Scientist: The target is an XRE family transcriptional regulator from Actinomycetes: MTNHPAVEQVASEVRAAMARKRKTANDLASVLKMSPHTAGSRLNAKVPFNVVEIDVIARWLDVDPATLLPSMQALAPSSPAGAA

The starting antibody Fv is: VH: EVQLQQSGAELVKPGASVKLSCTASGFSITNSFIHWVKQRPEKGLEWIGRIWVFSGSIKYDPKFQDKATITADTSSNTAYLQLSSLTSEDTAVYYCAGLLGNGLTYWGQGTTLTVSS VL: DIQMTQSPASLSASVGETVTITCRASGNIDKFLAWYQQKQGKSPQLLVYNAKNLADGVPSRFSGSGSGTQYSLKINSLQPEDFGSYYCQHYIEAPNTFGGGTKLEIK

Structure prediction before any mutation:
């Protein structure tokens, strides 16, 4: 199943923020209280992050949640909306 | 079409308080950020603060921490900016803007506040 | 808090010229920078987000560049409708401060 551009944008931004803060996929799994497999699915944009997960991640990484959320461009008419 | 519609101009006396509103149409603010921006005559833009309506998380620029109060009401799809202890320094146009990450895509038309004795 | 230093404060140019406006951040803002245009008496409008991405409906004569702490907005072949004020803003963290602005006037 092909993911929406917004789902990939969010996953890409989370991966980038984690890299800047030197956090691993296992760290993410721990913070979100999920298995490494389930966390990996989010990081690879197989499953979208939801807004609760984004809020937790932003606090964990000490970044503004707006840097992790999709742009309005990713939600434009040519880009289907996805869960954040 | 997404629009942010702001309340009308206000003429108030020093020492009073005022509450400005920003109502979204064409979009629910439930998961949105609403930002407030001040622009004094012949001056640049100043970021006041923002609310992430979903979480209730509010951030202010420290210079506005004791001046401004940002709230939102999802049932009316409206965000508010309350300004207290008004002085002539508060005379400005106030904008609301949002709605998601990565830049302020939508802006209200602005509300002119005049504080005059 | 991260401060944005925008230059020049004012700029005179003729239709058809190319101009560049710059913003310097006091700390790394990692692409989280927007550019806005404000015409007199109007609300600001988003031109560029994430340093380099044009917002919908923005002409290709506008382009953003930069990384880290140094960012630029370039306007090629100025048109009459491009005159007005321009602002940068970072949003890596609160406060999401604006640059001081650049007033672009007809020479």

Colleague: Every structure and binding outcome here is computed rather than measured.

Scientist: Numbering each chain sequentially, with H: for heavy, L: for light and target residues unprefixed, take H:p.Phe33Leu with L:p.Phe32Ile. H:Phe33 in CDR-H1 rests on Pro65, Ala66 and Leu69, and L:Phe32 in CDR-L1 on Thr67.

Colleague: The pair is predicted to impair binding severely, leaving no reliable pose. Losing either ring could be responsible. The starting Fv remains our template, the best design so far.

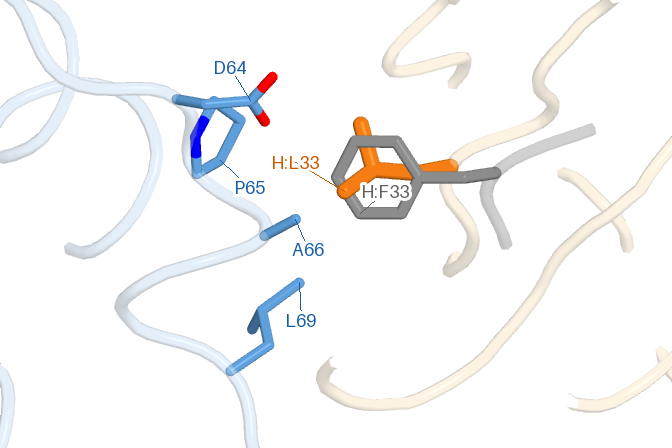
H:p.Phe33Leu near Pro65, Ala66 and Leu69, with the old side chain gray, the new one orange and target residues blue. Dashes in these pictures mark polar contacts in a single prediction; a bond that most other predictions lack is treated as absent in the text.

Scientist: What about H:p.Tyr106Phe, L:p.Phe32Leu and L:p.Tyr49Glu? H:Tyr106 touches Met72, L:Phe32 touches Thr67, and framework L:Tyr49 lies against Ser71 and Gln73.

Colleague: They are predicted to impair binding greatly, with no convincing complex. Glutamate may be a poor substitute for a broad aromatic face, though its effect isn't isolated.

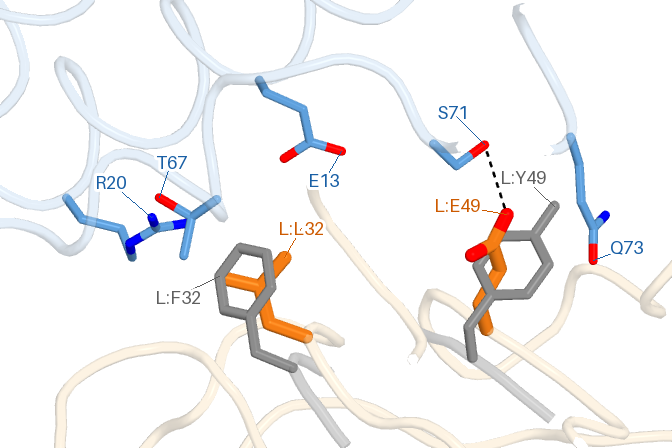
L:p.Phe32Leu and L:p.Tyr49Glu with Thr67, Ser71 and Gln73.

Scientist: Next are H:p.Thr105Asn, L:p.Asp30Leu and L:p.Asp56Tyr. H:Thr105 meets Met72, L:Asp30 forms a salt bridge with Arg20, and L:Asp56 touches Gln73.

Colleague: This design is predicted to impair binding sharply, and its placement is uncertain. Leucine cannot pair with Arg20's charge, which may contribute.

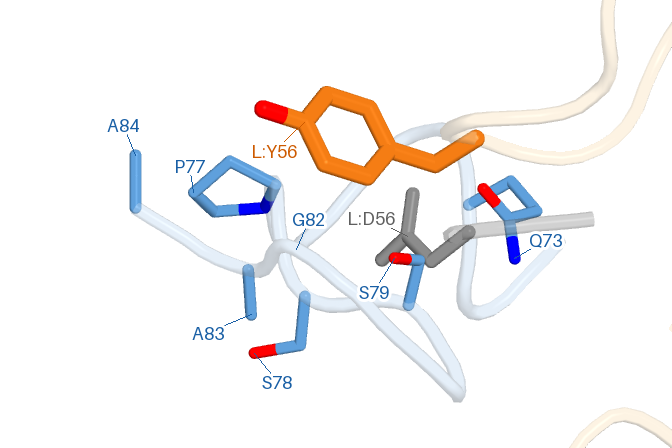
L:p.Asp56Tyr with Gln73 and the target's C-terminal residues.

Scientist: And H:p.Gly56Asp with L:p.Tyr91Phe? H:Gly56 in CDR-H2 has no consistent contact, while L:Tyr91 in CDR-L3 grazes Thr67.

Colleague: Together they are predicted to improve binding, so both enter the template. Neither gains a contact, but the pose shifts. In CDR-H3, H:Gly101 and H:Asn102 make backbone-to-backbone hydrogen bonds with Leu69, while H:Asn102 gives up its earlier Leu69 bond and Ser71 packing, and H:Trp52 leaves Leu69. Any benefit appears indirect.

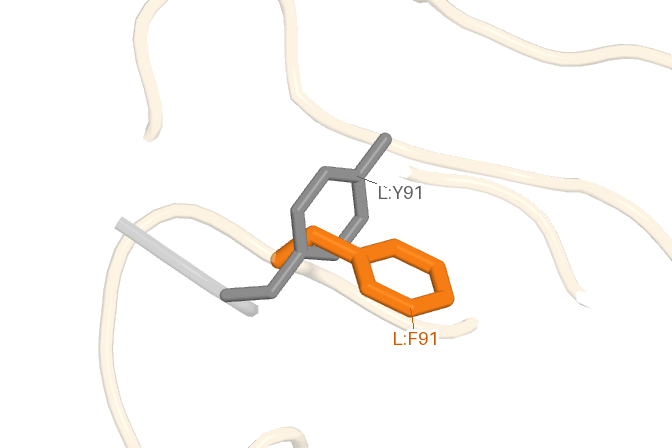
L:p.Tyr91Phe, with no target residue close enough to draw.

Scientist: Consider L:p.Lys31Phe and L:p.Phe32Tyr, where L:Lys31 pairs with Glu13 and L:Phe32 sits on Thr67.

Colleague: The edits are predicted to impair binding heavily, and no dependable pose emerges. Removing the salt bridge or crowding in a hydroxyl could explain it.

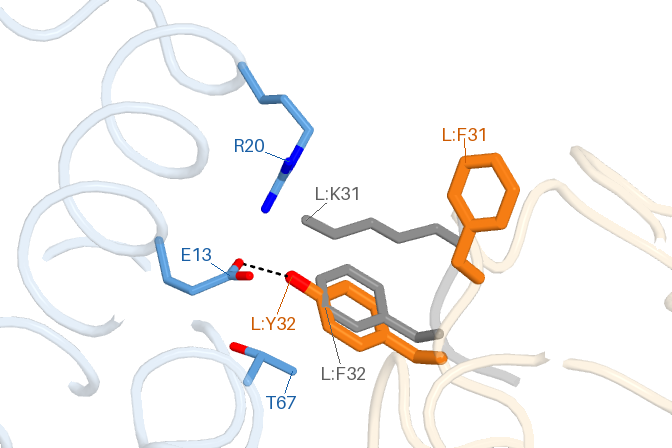
L:p.Lys31Phe and L:p.Phe32Tyr with Glu13, Arg20 and Thr67.

Scientist: How about H:p.Asn31Tyr, H:p.Phe33Leu and L:p.Asn96His? H:Asn31 touches Val51, H:Phe33 now covers Pro65 and Ala66, and L:Asn96 in CDR-L3 has no steady partner.

Colleague: This combination is predicted to improve binding and becomes the template. H:Tyr31 keeps Val51, H:Leu33 fits against Ala66 and Leu69, and L:His96 packs and hydrogen-bonds with Asp64. H:Trp52 regains Leu69, L:Phe32 reaches Glu13 and L:Phe91 meets Ala66, although H:Gly101 loses its Leu69 bond. A new donor for Asp64's carboxylate plausibly helps, but credit is shared. Since H:Leu33 is tolerated here, suspicion in the first design shifts toward L:Ile32.

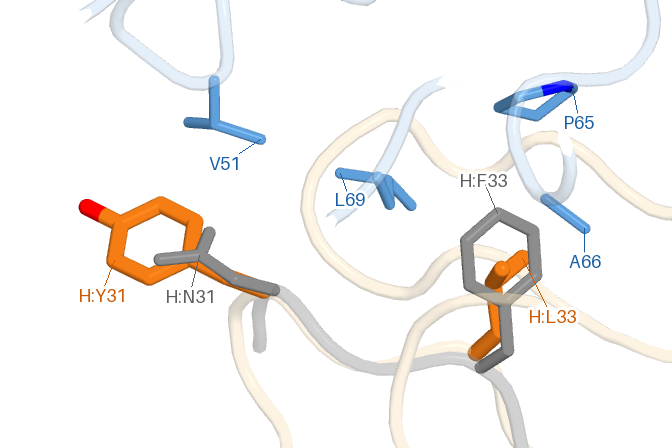
H:p.Phe33Leu and H:p.Asn31Tyr with Val51, Ala66 and Leu69.

Scientist: Take H:p.Arg50Met, H:p.Asn102Tyr and L:p.Asp56Trp. H:Arg50 bridges to Asp64, H:Asn102 brushes Ala66 and Ser71, and L:Asp56 has a backbone hydrogen bond with Gln73.

Colleague: They are predicted to impair binding drastically, with no trustworthy arrangement. Methionine cannot balance Asp64's charge, and the added rings may not fit.

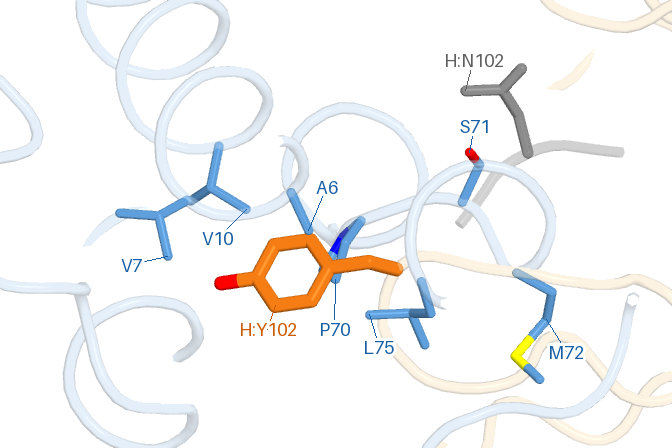
H:p.Asn102Tyr overlaid on the template's pose, near Pro70, Ser71 and Met72.

Scientist: Suppose H:p.Asn102Tyr comes with H:p.Phe54Leu and H:p.Tyr106His instead. Besides H:Asn102's light contacts, H:Phe54 covers Val51, Val52 and Asp55, and H:Tyr106 meets Met72.

Colleague: That too is predicted to impair binding greatly, without a settled pose. Smaller side chains may cover the valines and methionine less well, or H:Tyr102 may be too bulky.

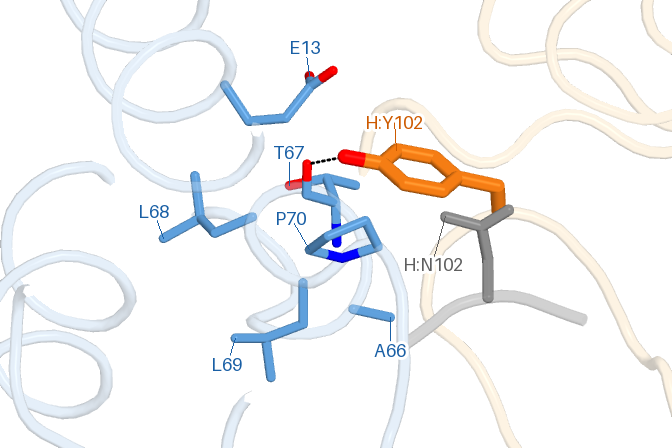
H:p.Asn102Tyr with Ala66, Thr67, Leu69 and Pro70.

Scientist: What of H:p.Tyr106Ile and L:p.Phe32Ser? The old rings contact Met72 and the Glu13–Thr67 patch, respectively.

Colleague: Replacing both is predicted to impair binding severely. No credible pose remains, perhaps because so much packing surface disappears.

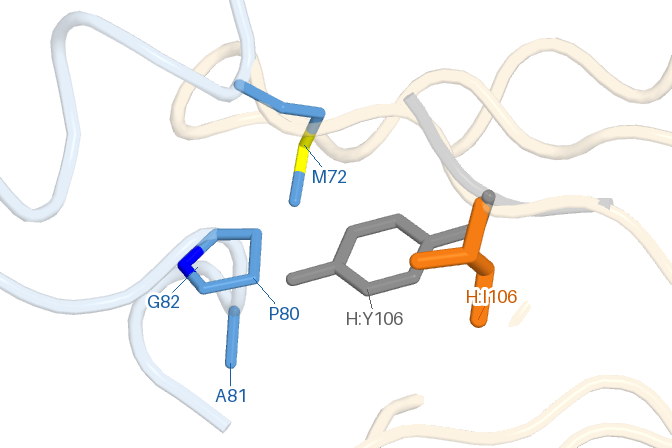
H:p.Tyr106Ile overlaid on the template's pose, near Met72 and Pro80.

Scientist: In CDR-H3, consider H:p.Leu100Lys and H:p.Gly101Asn. H:Leu100 nestles against Met72 and Leu75, and H:Gly101 now bonds backbone to backbone with Pro70.

Colleague: The pair is predicted to impair binding substantially. H:Asn101 keeps that bond, but H:Lys100 only skims Gln73. The pose moves, bringing H:Leu99 onto Ala66 and costing light-chain packing on Glu13, Ser71 and Ala66. A charge probably suits this greasy patch poorly.

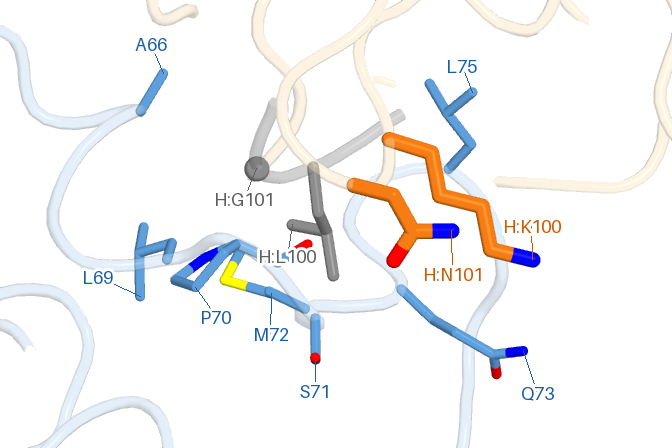
H:p.Leu100Lys and H:p.Gly101Asn with Pro70, Met72, Gln73 and Leu75.

Scientist: And H:p.Phe54Tyr with L:p.Tyr49Arg? H:Phe54 spans Val51, Val52 and Asp55, and L:Tyr49 spans Ser71 and Gln73.

Colleague: These are predicted to impair binding by a wide margin. H:Tyr54 loses Val51 and L:Arg49 loses Gln73, keeping their other partners. The original rings seem to fit better, though these modest losses don't fully explain the drop.

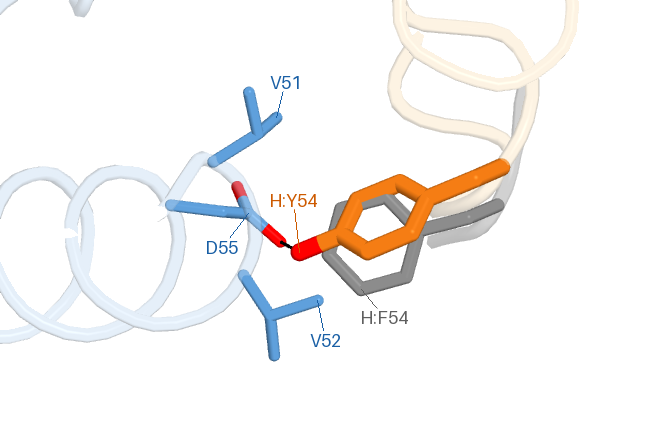
H:p.Phe54Tyr with Val51, Val52 and Asp55.

Scientist: Next come H:p.Phe27Val, H:p.Asn102Met and L:p.His96Gly. H:Phe27 touches Met72, H:Asn102 grazes Ala66 and Ser71, and L:His96 bonds to Asp64.

Colleague: The set is predicted to impair binding greatly. H:Met102 packs against Ala66, Thr67 and Pro70, and H:Leu33 gains Pro65. However, H:Val27 and L:Gly96 lose their partners, and light-chain packing on Glu13 and Ser71 goes. The new packing apparently cannot compensate.

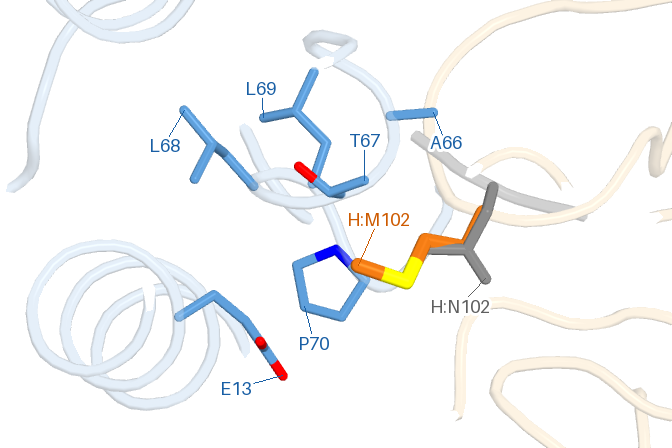
H:p.Asn102Met with Ala66, Thr67 and Pro70.

Scientist: What happens with H:p.Tyr106Phe, L:p.Phe32Ser and L:p.Phe91Leu? H:Tyr106 contacts Met72, L:Phe32 contacts Glu13 and Thr67, and L:Phe91 contacts Ala66.

Colleague: They are predicted to impair binding severely, leaving the pose unresolved. Every design replacing L:Phe32 has fared badly, suggesting a close fit, although it never changes alone.

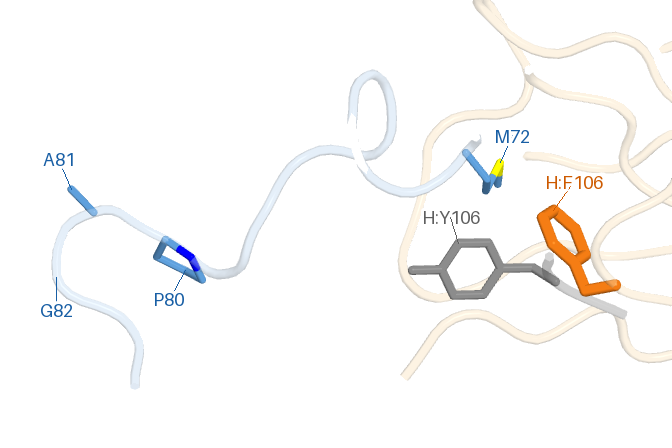
H:p.Tyr106Phe with Met72 and Pro80.

Scientist: Now H:p.Arg50Ser and L:p.Tyr49Gln, at the residues that pair with Asp64 and cover Ser71 and Gln73, respectively?

Colleague: Again the edits are predicted to impair binding sharply, with no reliable complex. Serine lacks arginine's charge and reach, and glutamine lacks the ring, so either loss could matter.

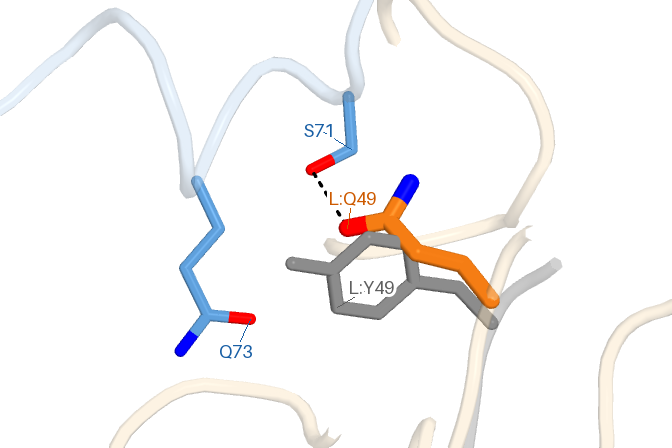
L:p.Tyr49Gln with Ser71 and Gln73.

Scientist: Consider H:p.Gly101Met and L:p.Asn50Arg. H:Gly101 has its Pro70 backbone bond, and L:Asn50 in CDR-L2 just reaches Gln9.

Colleague: This design is predicted to impair binding, though less drastically. The pose shifts, and H:Met101 trades the bond for packing on Leu69 and Pro70. L:Arg50 forms a salt bridge with Glu13 while L:Lys31 loses its own, so the new charge seems merely to replace the old.

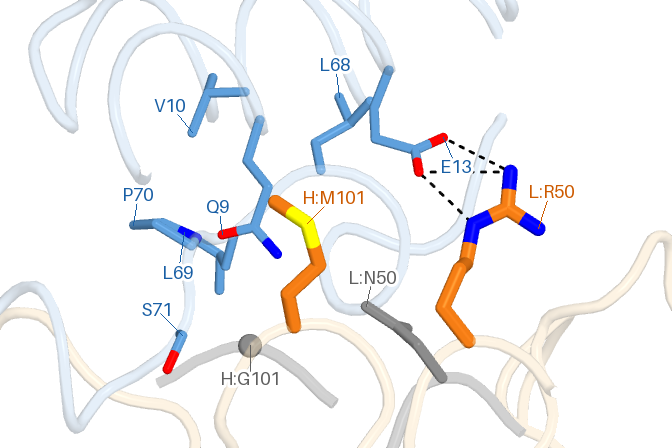
H:p.Gly101Met and L:p.Asn50Arg with Glu13, Leu69 and Pro70.

Scientist: How about H:p.Ser57Trp with H:p.Asn102Gly? H:Ser57 in CDR-H2 only brushes Arg59, as H:Asn102 does Ala66 and Ser71.

Colleague: The two are predicted to improve binding, and both are kept. H:Trp57 lies across Ala58, Arg59 and Pro65, while H:Gly102 grazes Ala66. H:Leu33 and H:Arg50 gain Pro65, though L:Phe32 leaves Glu13. The indole probably covers unused surface, and glycine may ease the loop's fit, but their contributions can't be separated.

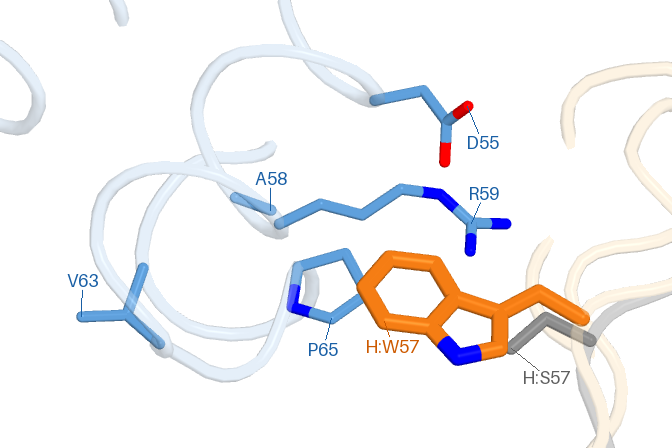
H:p.Ser57Trp with Ala58, Arg59 and Pro65.

Scientist: Which design is best overall?

Colleague: That one, which is predicted to improve binding greatly over the start, with a confidently modelled interface. It carries H:p.Asn31Tyr, H:p.Phe33Leu, H:p.Gly56Asp, H:p.Ser57Trp, H:p.Asn102Gly, L:p.Tyr91Phe and L:p.Asn96His: VH: EVQLQQSGAELVKPGASVKLSCTASGFSITYSLIHWVKQRPEKGLEWIGRIWVFSDWIKYDPKFQDKATITADTSSNTAYLQLSSLTSEDTAVYYCAGLLGGGLTYWGQGTTLTVSS VL: DIQMTQSPASLSASVGETVTITCRASGNIDKFLAWYQQKQGKSPQLLVYNAKNLADGVPSRFSGSGSGTQYSLKINSLQPEDFGSYYCQHFIEAPHTFGGGTKLEIK

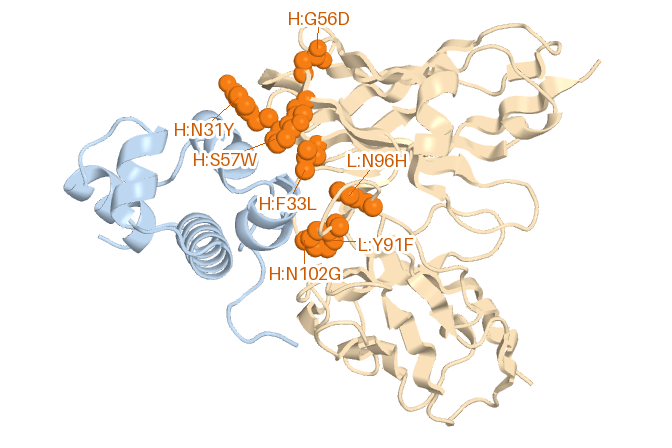
The final complex, target pale blue and binder pale orange, with side chains that differ from the start as orange spheres.

Scientist: So what does this target want?

Colleague: The predictions favor broad hydrophobic cover of the helical surface from Val51 to Leu69, supplied by H:Tyr31, H:Leu33, H:Trp52, H:Phe54, H:Trp57 and L:Phe91. Around Met72 they favor nonpolar packing from H:Leu100, H:Phe27, H:Thr105 and H:Tyr106. Glycines suit H:101, whose backbone bonds to Pro70, and H:102.

Charged target residues want complementary partners: H:Arg50 and L:His96 for Asp64, L:Lys31 for Glu13, and L:Asp30 for Arg20. Because the edits come in groups, each preference is an inference. Still, the predictions argue against breaking those pairs, replacing the rings of L:Phe32 on Thr67 or L:Tyr49 on Ser71 and Gln73, putting a charge at H:100, or adding bulk at H:101 and H:102.